The target is the thioesterase PikA5 from actinomycetes.

Target sequence: MKWFRCPDPRPWASMRLFCLPHAGGSAVFYRTWAKEISPAVEVHAVQYPGRADRMTEPLIGDGHQLARLIAGAMAPLLDRPAALFGHSMGAVLGYEVARLLQERGHPPVHLFASGTRAPHDRGDERVSDRDDDGLVEAMAKLGGTDAEVLQDAELRELVLPYVRNDFKLVEDYAHRAAPRLTVPVTAVIGDADAHVSREQAARWAEVTDGRFALKVLPGDHFYLVPQQSEVIGEVLRTLEVPAR

Starting nanobody, numbered sequentially along the chain: AVQLQASGGGFVQPGGSLRLSCAASGFTGEPKAMGWFRQAPGKEREFVSAILLRSGSTYYADSVKGRFTISRDNSKNTVYLQMNSLRAEDTATYYCAAQTEPSVQYLKEYGYDYWGQGTQVTVSS

Here is the predicted structure of the unmutated complex.
Amino acid sequence: MKWFRCPDPRPWASMRLFCLPHAGGSAVFYRTWAKEISPAVEVHAVQYPGRADRMTEPLIGDGHQLARLIAGAMAPLLDRPAALFGHSMGAVLGYEVARLLQERGHPPVHLFASGTRAPHDRGDERVSDRDDDGLVEAMAKLGGTDAEVLQDAELRELVLPYVRNDFKLVEDYAHRAAPRLTVPVTAVIGDADAHVSREQAARWAEVTDGRFALKVLPGDHFYLVPQQSEVIGEVLRTLEVPAR
Amino acid sequence: AVQLQASGGGFVQPGGSLRLSCAASGFTGEPKAMGWFRQAPGKEREFVSAILLRSGSTYYADSVKGRFTISRDNSKNTVYLQMNSLRAEDTATYYCAAQTEPSVQYLKEYGYDYWGQGTQVTVSS
């Protein structure tokens, strides 16, 4: 499917987990999740336009538009319960996707919001306004990207346009208070993430009328890489799916 | 069918040298990056080296810098790992891997779509 990558198809899985990558990320970030997670769950990682095998497609810089397109593409895959896991930019997009699915009568069973502040409580930092070197420096400070690799001119030209687009998308995002989400939300953060505090992550409780939980794991903004098994365990326990 | 054929392993004394080869076939187009990983018994698989096939840029784990050199042939279908000054700690099964969709975030760990069978390297006196 154009919008989703399913690394390990599981036709008999009772549930689907839709994973939304961070700014500058791609569906491959979740490839190892598909192999590790319980057989009861089929992982579908979102592939945003303008990167990787979608490089020739126009970038989408409007978060509400991107969420609408993702929600629309999910329609044929809602024949069974769906949960959303979004990291950073992907958490904000996942929130908007959850609201759209709810309005359409197909709310996801849970939203997992990883590594970022609540949608109504965004900061005012403008990383997307920096020059290329500044953008690379910001990427390196976030983690998840090896600074040595970002010195390669070929890779810079390949990635910086969509990285800049994605930062701008999040920075321009404007929260709309209605309609209220009723989907349960679990916020997950790293204890050393300089970009979101425990107090800021707790504010995700304010954007849903459903249940809320906050989980804190060791690590920085990309805590979910070294803590992958722990995060998957939290997801499975929350969804009441037996661990692998 | 995509295939990565790793070869060149063997037994060598500490301080010795080996050259590994990985031949790629069956790709639609060229892979974008190729790399070497290794796994010792009871340990997790770890990154050794990678090369970007268009630019020729190379990357190494800290534990092998200065001792190992990754290179490619003119056709960009085969990569080599020249391993010098081998140590007992280098004993492992060495796996070749290829990445068809580049991701700068994963060049050293994740994002490799295809894996070879592996070739054994044993460094022992």

All structures and binding outcomes described here are computed predictions; none comes from a measurement.

## Mutant 1: Y106F

Problem. The starting nanobody cannot be placed reliably on the target, so Tyr106 in its CDR3 has no assignable partners. What does Y106F do?

Solution. The mutant ranks far better and becomes the reference, the running best on which further substitutions are made. A defined pose appears, with Phe106 against the target's Val149. Removing the hydroxyl probably suits the ring to this nonpolar spot on a helix.

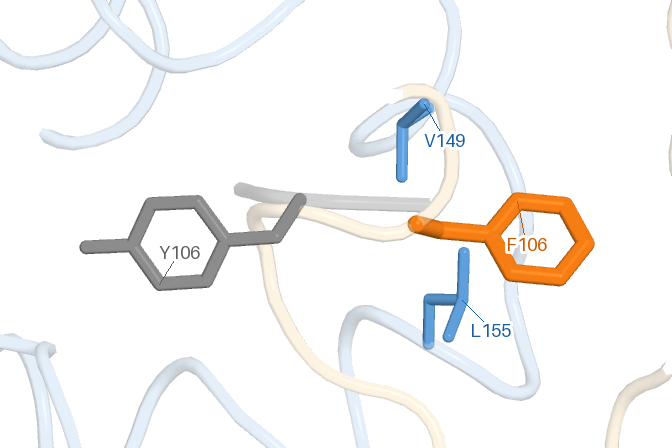
Y106F near target Val149 and Leu155, with the old binder overlaid on the new pose (old side chain gray, new orange, target residues blue). Only one of the repeated predictions is pictured each time, with dashes for its possible hydrogen bonds; a bond that most other predictions lack is treated as absent in the text.

## Mutant 2: S57H

Problem. Ser57 in CDR2 hydrogen-bonds to the target's Asp152. How does S57H compare?

Solution. It is predicted to be tolerated, ranking about level, and the reference keeps serine. Histidine makes the same bond, which may explain the tie. Added packing of binder Glu101 against target Met55, and binder Phe106 against target Leu155, brings no evident gain.

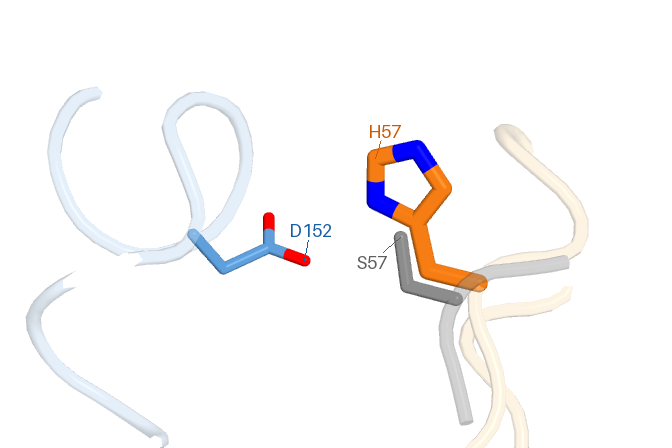
S57H beside target Asp152.

## Mutant 3: S55V

Problem. Ser55 in CDR2 forms a hydrogen bond with the target's Glu154. What follows from S55V?

Solution. The predicted effect is strongly negative, so serine stays. No reliable pose remains. Valine has no hydroxyl to offer the carboxylate, and its branched, nonpolar side chain may crowd this polar site.

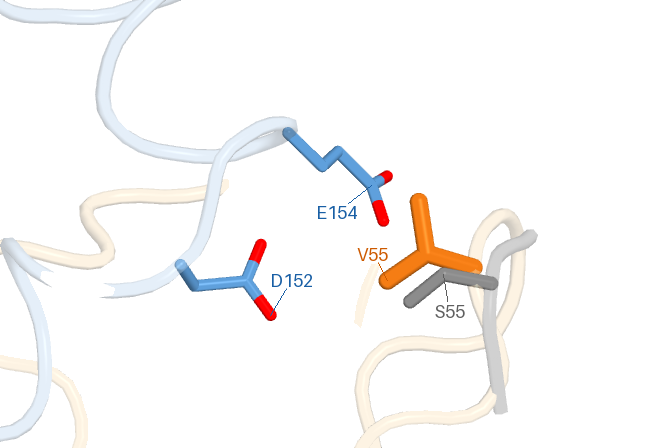
S55V overlaid on the earlier design's pose, with target Asp152 and Glu154.

## Mutant 4: Y59K

Problem. Tyr59 in CDR2 rests against the target's Glu148 and hydrogen-bonds to its Asp152. How does Y59K fare?

Solution. It comes out ahead in the prediction and becomes the reference. Lys59 still lies against Glu148 and now bonds to its backbone; a positive charge plausibly suits this acidic stretch. Elsewhere, binder Gln105 bonds to the backbone of target Gly144, while binder Glu101 and Phe106 reach target Met55 and Leu155, respectively.

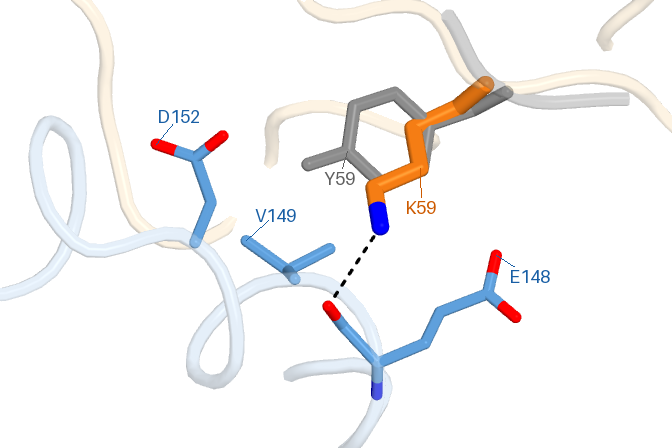
Y59K with target Glu148, Val149 and Asp152.

## Mutant 5: G111A

Problem. Gly111 in CDR3 only grazes the target's Val28. What happens when G111A adds a methyl group?

Solution. The mutant ranks worse and is set aside. Alanine also just grazes Val28, while binder Glu101 and Trp115 lose their packing against target Met55 and Arg31. The backbone bond from binder Val104 to target Thr145 disappears too. Glycine may permit a loop shape that alanine strains.

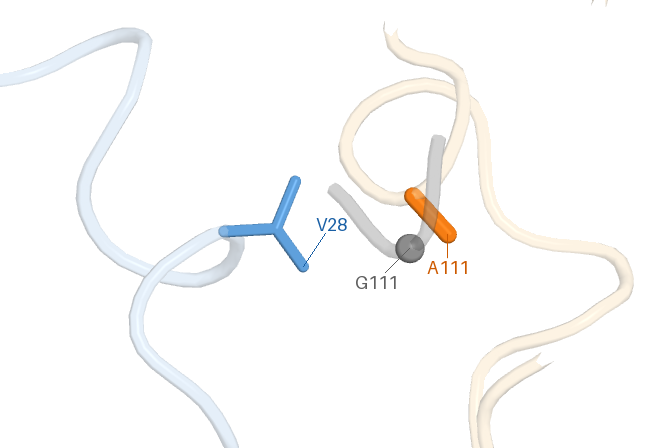
G111A beside target Val28.

## Mutant 6: P102V

Problem. Pro102 in CDR3 nestles against the target's Leu155 and Leu158. What is the effect of P102V?

Solution. The calculation disfavors it, and proline is retained. Valine touches both leucines; binder Tyr112 gains a backbone bond to target Arg31, and binder Glu101 leaves target Met55. These contacts explain little, though proline's rigidity may help hold the loop.

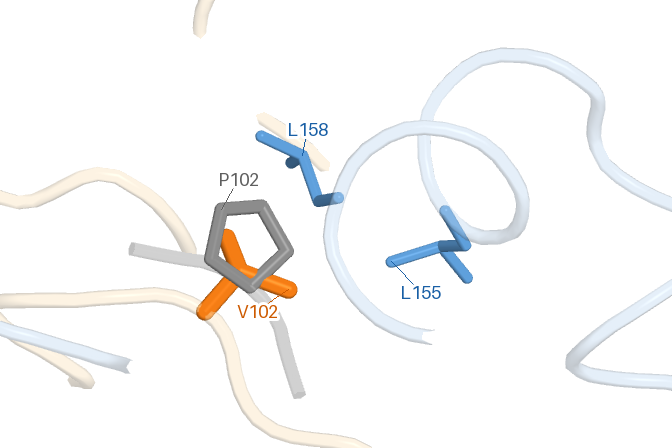
P102V with target Leu155 and Leu158.

## Mutant 7: L52I

Problem. Leu52 in CDR2 sits against the target's Glu154 and Leu155. How does the isomeric substitution L52I rank?

Solution. It ranks far worse, leaving the reference unchanged. The binder can no longer be placed with confidence. Since size and hydrophobicity are preserved, shape is the likely cause: isoleucine branches closer to the backbone.

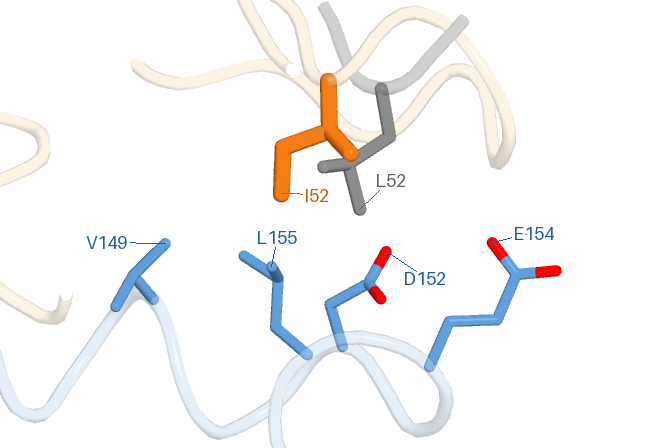
L52I with target Val149, Asp152, Glu154 and Leu155.

## Mutant 8: Q105E

Problem. Gln105 in CDR3 hydrogen-bonds to the backbone of the target's Gly144. What does Q105E bring?

Solution. The substitution is predicted to be advantageous and joins the reference. Glu105 bonds to target His22 instead, a natural partner for a carboxylate. Next door, binder Val104 gains packing against target Thr145 and Leu150 and a backbone bond to target Tyr162, suggesting that the loop seats more snugly.

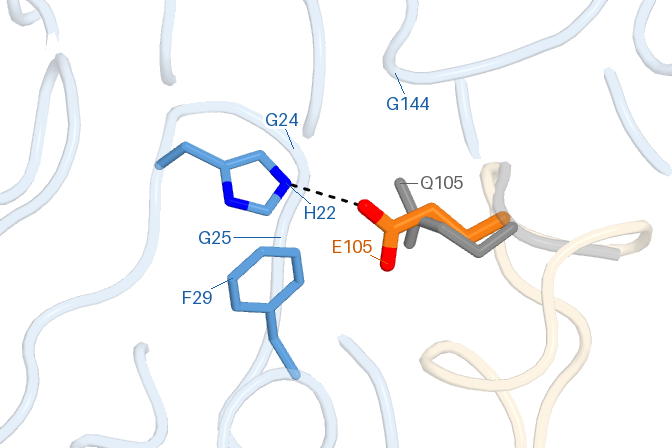
Q105E with target His22, Gly24, Gly25, Phe29 and Gly144.

## Mutant 9: K108Y

Problem. Lys108 in CDR3 makes only glancing contact with the target's Gly143, Gly144 and Asp146. What comes of K108Y?

Solution. It falls far behind in the prediction and is dropped. Tyrosine merely brushes Gly144, and the binder shifts. Its Lys59 trades the bond to target Glu148 for a salt bridge with Asp146, and its Val104 loses target Met139 and the bond to Thr145. A bulky ring may fit poorly beside this target loop.

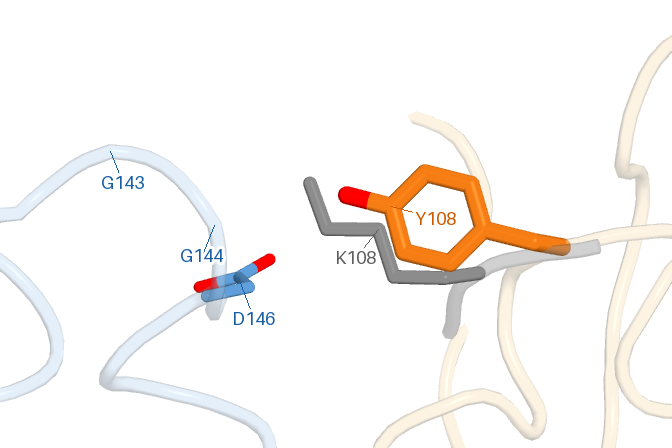
K108Y near target Gly143, Gly144 and Asp146.

## Mutant 10: K59Y

Problem. Binder Lys59 lies against the target's Glu148 and bonds to its backbone. With Glu105 now in the binder, what does the reversion K59Y do?

Solution. The predicted effect is large and negative, so lysine stays. Tyrosine touches target Glu148 and Val149 and bonds to Asp152, and binder Asp113 gains a salt bridge with target Arg31. However, binder Val104 loses target Met139 and its backbone bonds to Thr145 and Tyr162. Those losses, with the missing positive charge, apparently outweigh the gains.

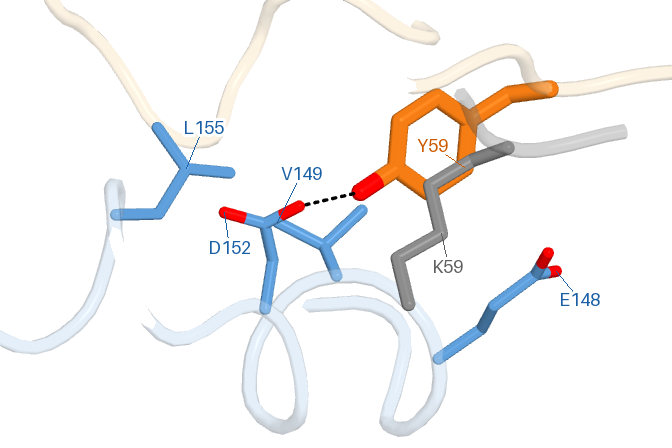
K59Y with target Glu148, Val149, Asp152 and Leu155.

## Mutant 11: L52Y

Problem. Binder Leu52 contacts the target's Glu154 and Leu155. How is an aromatic ring, L52Y, received?

Solution. It is strongly disfavored by the calculation and is not kept. Tyrosine retains only Leu155. Binder Ser55 loses its bond to Glu154, and binder Val104 its backbone bonds to target Thr145 and Tyr162. The ring probably fits badly in a space that suits leucine.

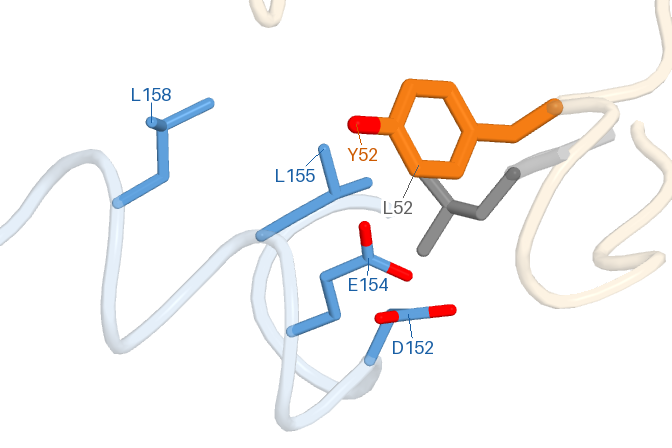
L52Y with target Asp152, Glu154, Leu155 and Leu158.

## Mutant 12: E101R

Problem. Glu101 in CDR3 leans on the target's Ala52 and Met55. What does the charge reversal E101R do?

Solution. It is predicted to be highly damaging, and glutamate remains. No dependable pose emerges, so contacts cannot supply the reason. Arginine's greater length, its opposite charge or both could be responsible.

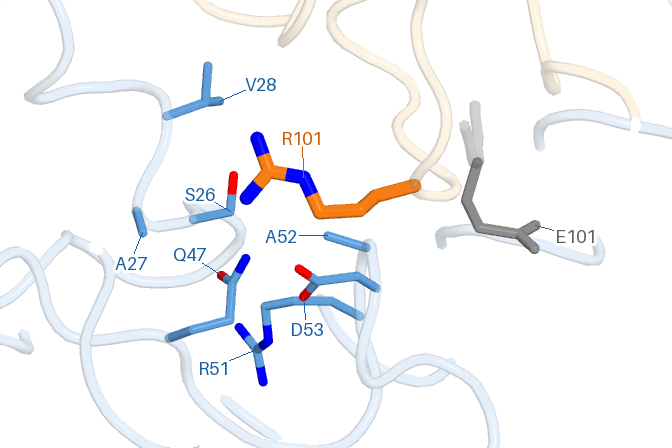
E101R overlaid on the earlier design's pose, with target residues including Arg51, Ala52 and Asp53.

## Mutant 13: V104M

Problem. Val104 in CDR3 sits among the target's Met139, Thr145, Leu150, Val159 and Val163, its backbone bonded to target Thr145 and Tyr162. How does V104M compare?

Solution. The mutant ranks far worse, so valine stays. Methionine reaches target Gly24 but gives up Val159, Val163 and the backbone bonds, and binder Glu105 loses its bond to target His22. This largely hydrophobic pocket seems to need a compact side chain that lets the backbone settle.

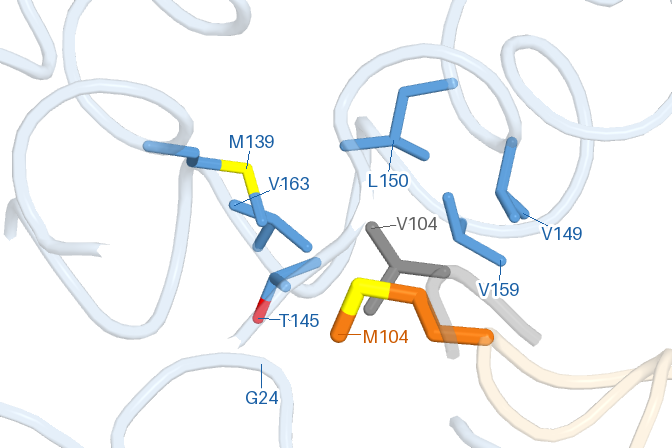
V104M among target residues including Gly24, Met139, Thr145, Leu150, Val159 and Val163.

## Mutant 14: Y112F

Problem. Tyr112 in CDR3 lightly brushes the target's Val28 and Arg31. What happens when Y112F removes its hydroxyl?

Solution. The mutant comes out far behind in the prediction and is discarded. The Phe112 backbone bonds to Arg31, but binder Val104 parts from target Thr145, and binder Leu52 from target Glu154. Local contacts do not explain so large an effect; the hydroxyl might support the binder's own loop.

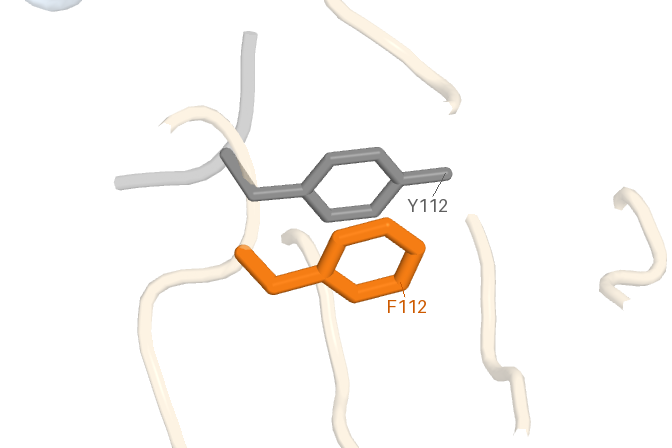
Y112F, with no target residue near enough to draw.

## Mutant 15: L52A

Problem. L52A shortens the binder side chain that meets the target's Glu154 and Leu155. What is the result?

Solution. The calculation heavily disfavors it, and leucine is kept. The pose becomes uncertain, presumably because a methyl group cannot fill the space leucine occupies against the target helix.

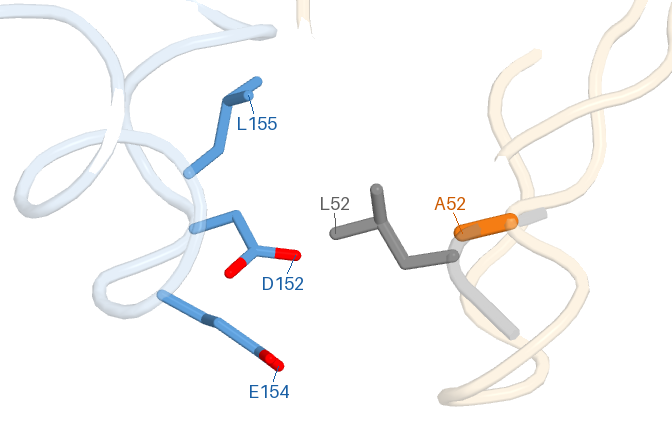
L52A with target Asp152, Glu154 and Leu155.

## Mutant 16: L52H

Problem. L52H puts a polar ring where binder Leu52 touches the target's Glu154 and Leu155. How does it fare?

Solution. It ranks far worse, and the reference stands. Histidine keeps only Leu155, and the binder moves: its Ser55 loses the bond to Glu154, and its Pro102 leaves target Leu158. A flat ring apparently cannot reproduce leucine's branched, nonpolar fit.

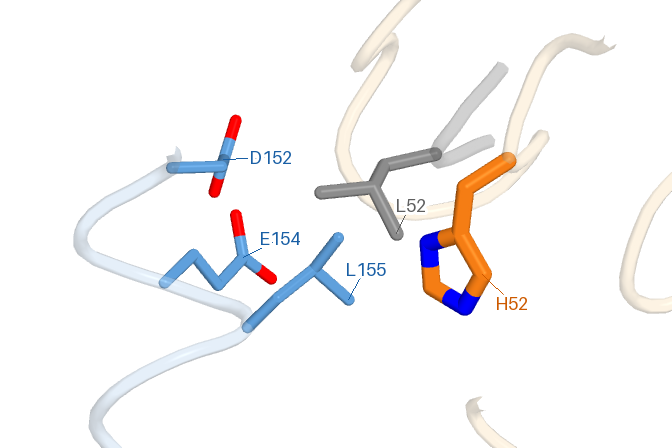
L52H with target Asp152, Glu154 and Leu155.

## Mutant 17: E101Y

Problem. Binder Glu101 rests against the target's Ala52 and Met55. What does E101Y change?

Solution. The predicted effect is strongly negative, so glutamate is retained. Tyrosine touches target Ala52 and Asp53 but not Met55, and binder Val104 loses its backbone bonds to target Thr145 and Tyr162. As with arginine, added bulk or loss of the acid may unsettle CDR3.

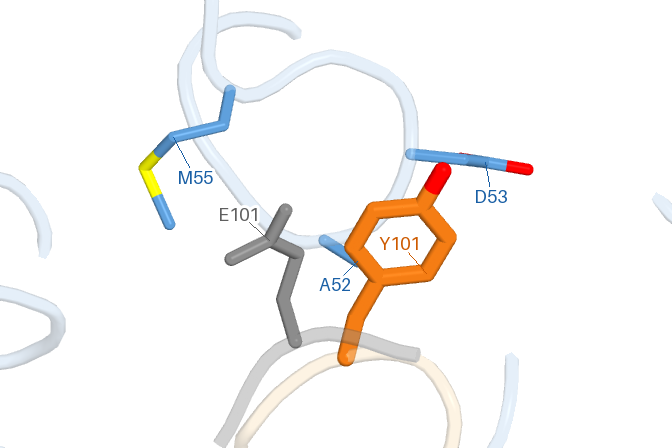
E101Y with target Ala52, Asp53 and Met55.

## What the predictions favor

The best design carries Y59K, Q105E and Y106F. It ranks far better than the start, and its interface is predicted with moderate confidence.

Final sequence: AVQLQASGGGFVQPGGSLRLSCAASGFTGEPKAMGWFRQAPGKEREFVSAILLRSGSTKYADSVKGRFTISRDNSKNTVYLQMNSLRAEDTATYYCAAQTEPSVEFLKEYGYDYWGQGTQVTVSS

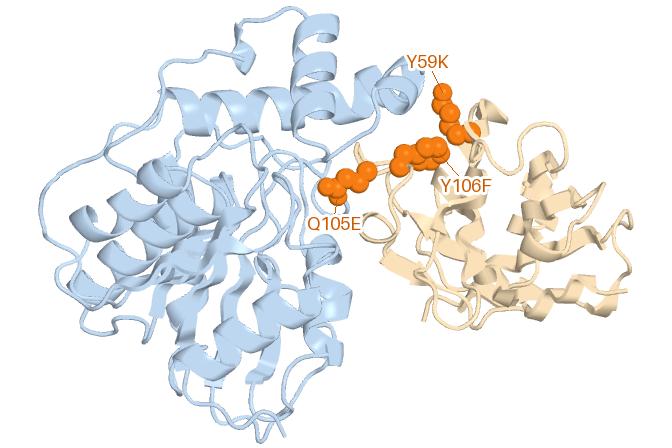
The whole final complex, with the target pale blue, the binder pale orange and side chains that differ from the start as orange spheres.

The predictions favor a closely fitted CDR3. Compact Val104 fills the pocket around target Met139, Leu150, Val159 and Val163 while its backbone bonds to target Thr145 and Tyr162; every mutant that loses the Thr145 bond ranks worse. Beside it, the binder does best with acidic Glu105 facing target His22, nonpolar Phe106 on target Val149 and Leu155, rigid Pro102 on target Leu155 and Leu158, and Glu101 against target Ala52 and Met55. Binder Leu107, Tyr110 and Trp115 add packing, though alternatives there are untested.

In CDR2, the calculation favors leucine at 52 against target Glu154 and Leu155, hydrogen-bond donors at 55 and 57 for target Glu154 and Asp152, and lysine at 59 beside target Glu148.

It disfavors reshaping binder Leu52, putting valine at 55, or adding bulk at 101 and 104. Substitutions at binder Lys108, Gly111 and Tyr112 are also predicted to be damaging, although these residues scarcely meet the target. Extra contacts elsewhere do not appear to compensate for unseating CDR3.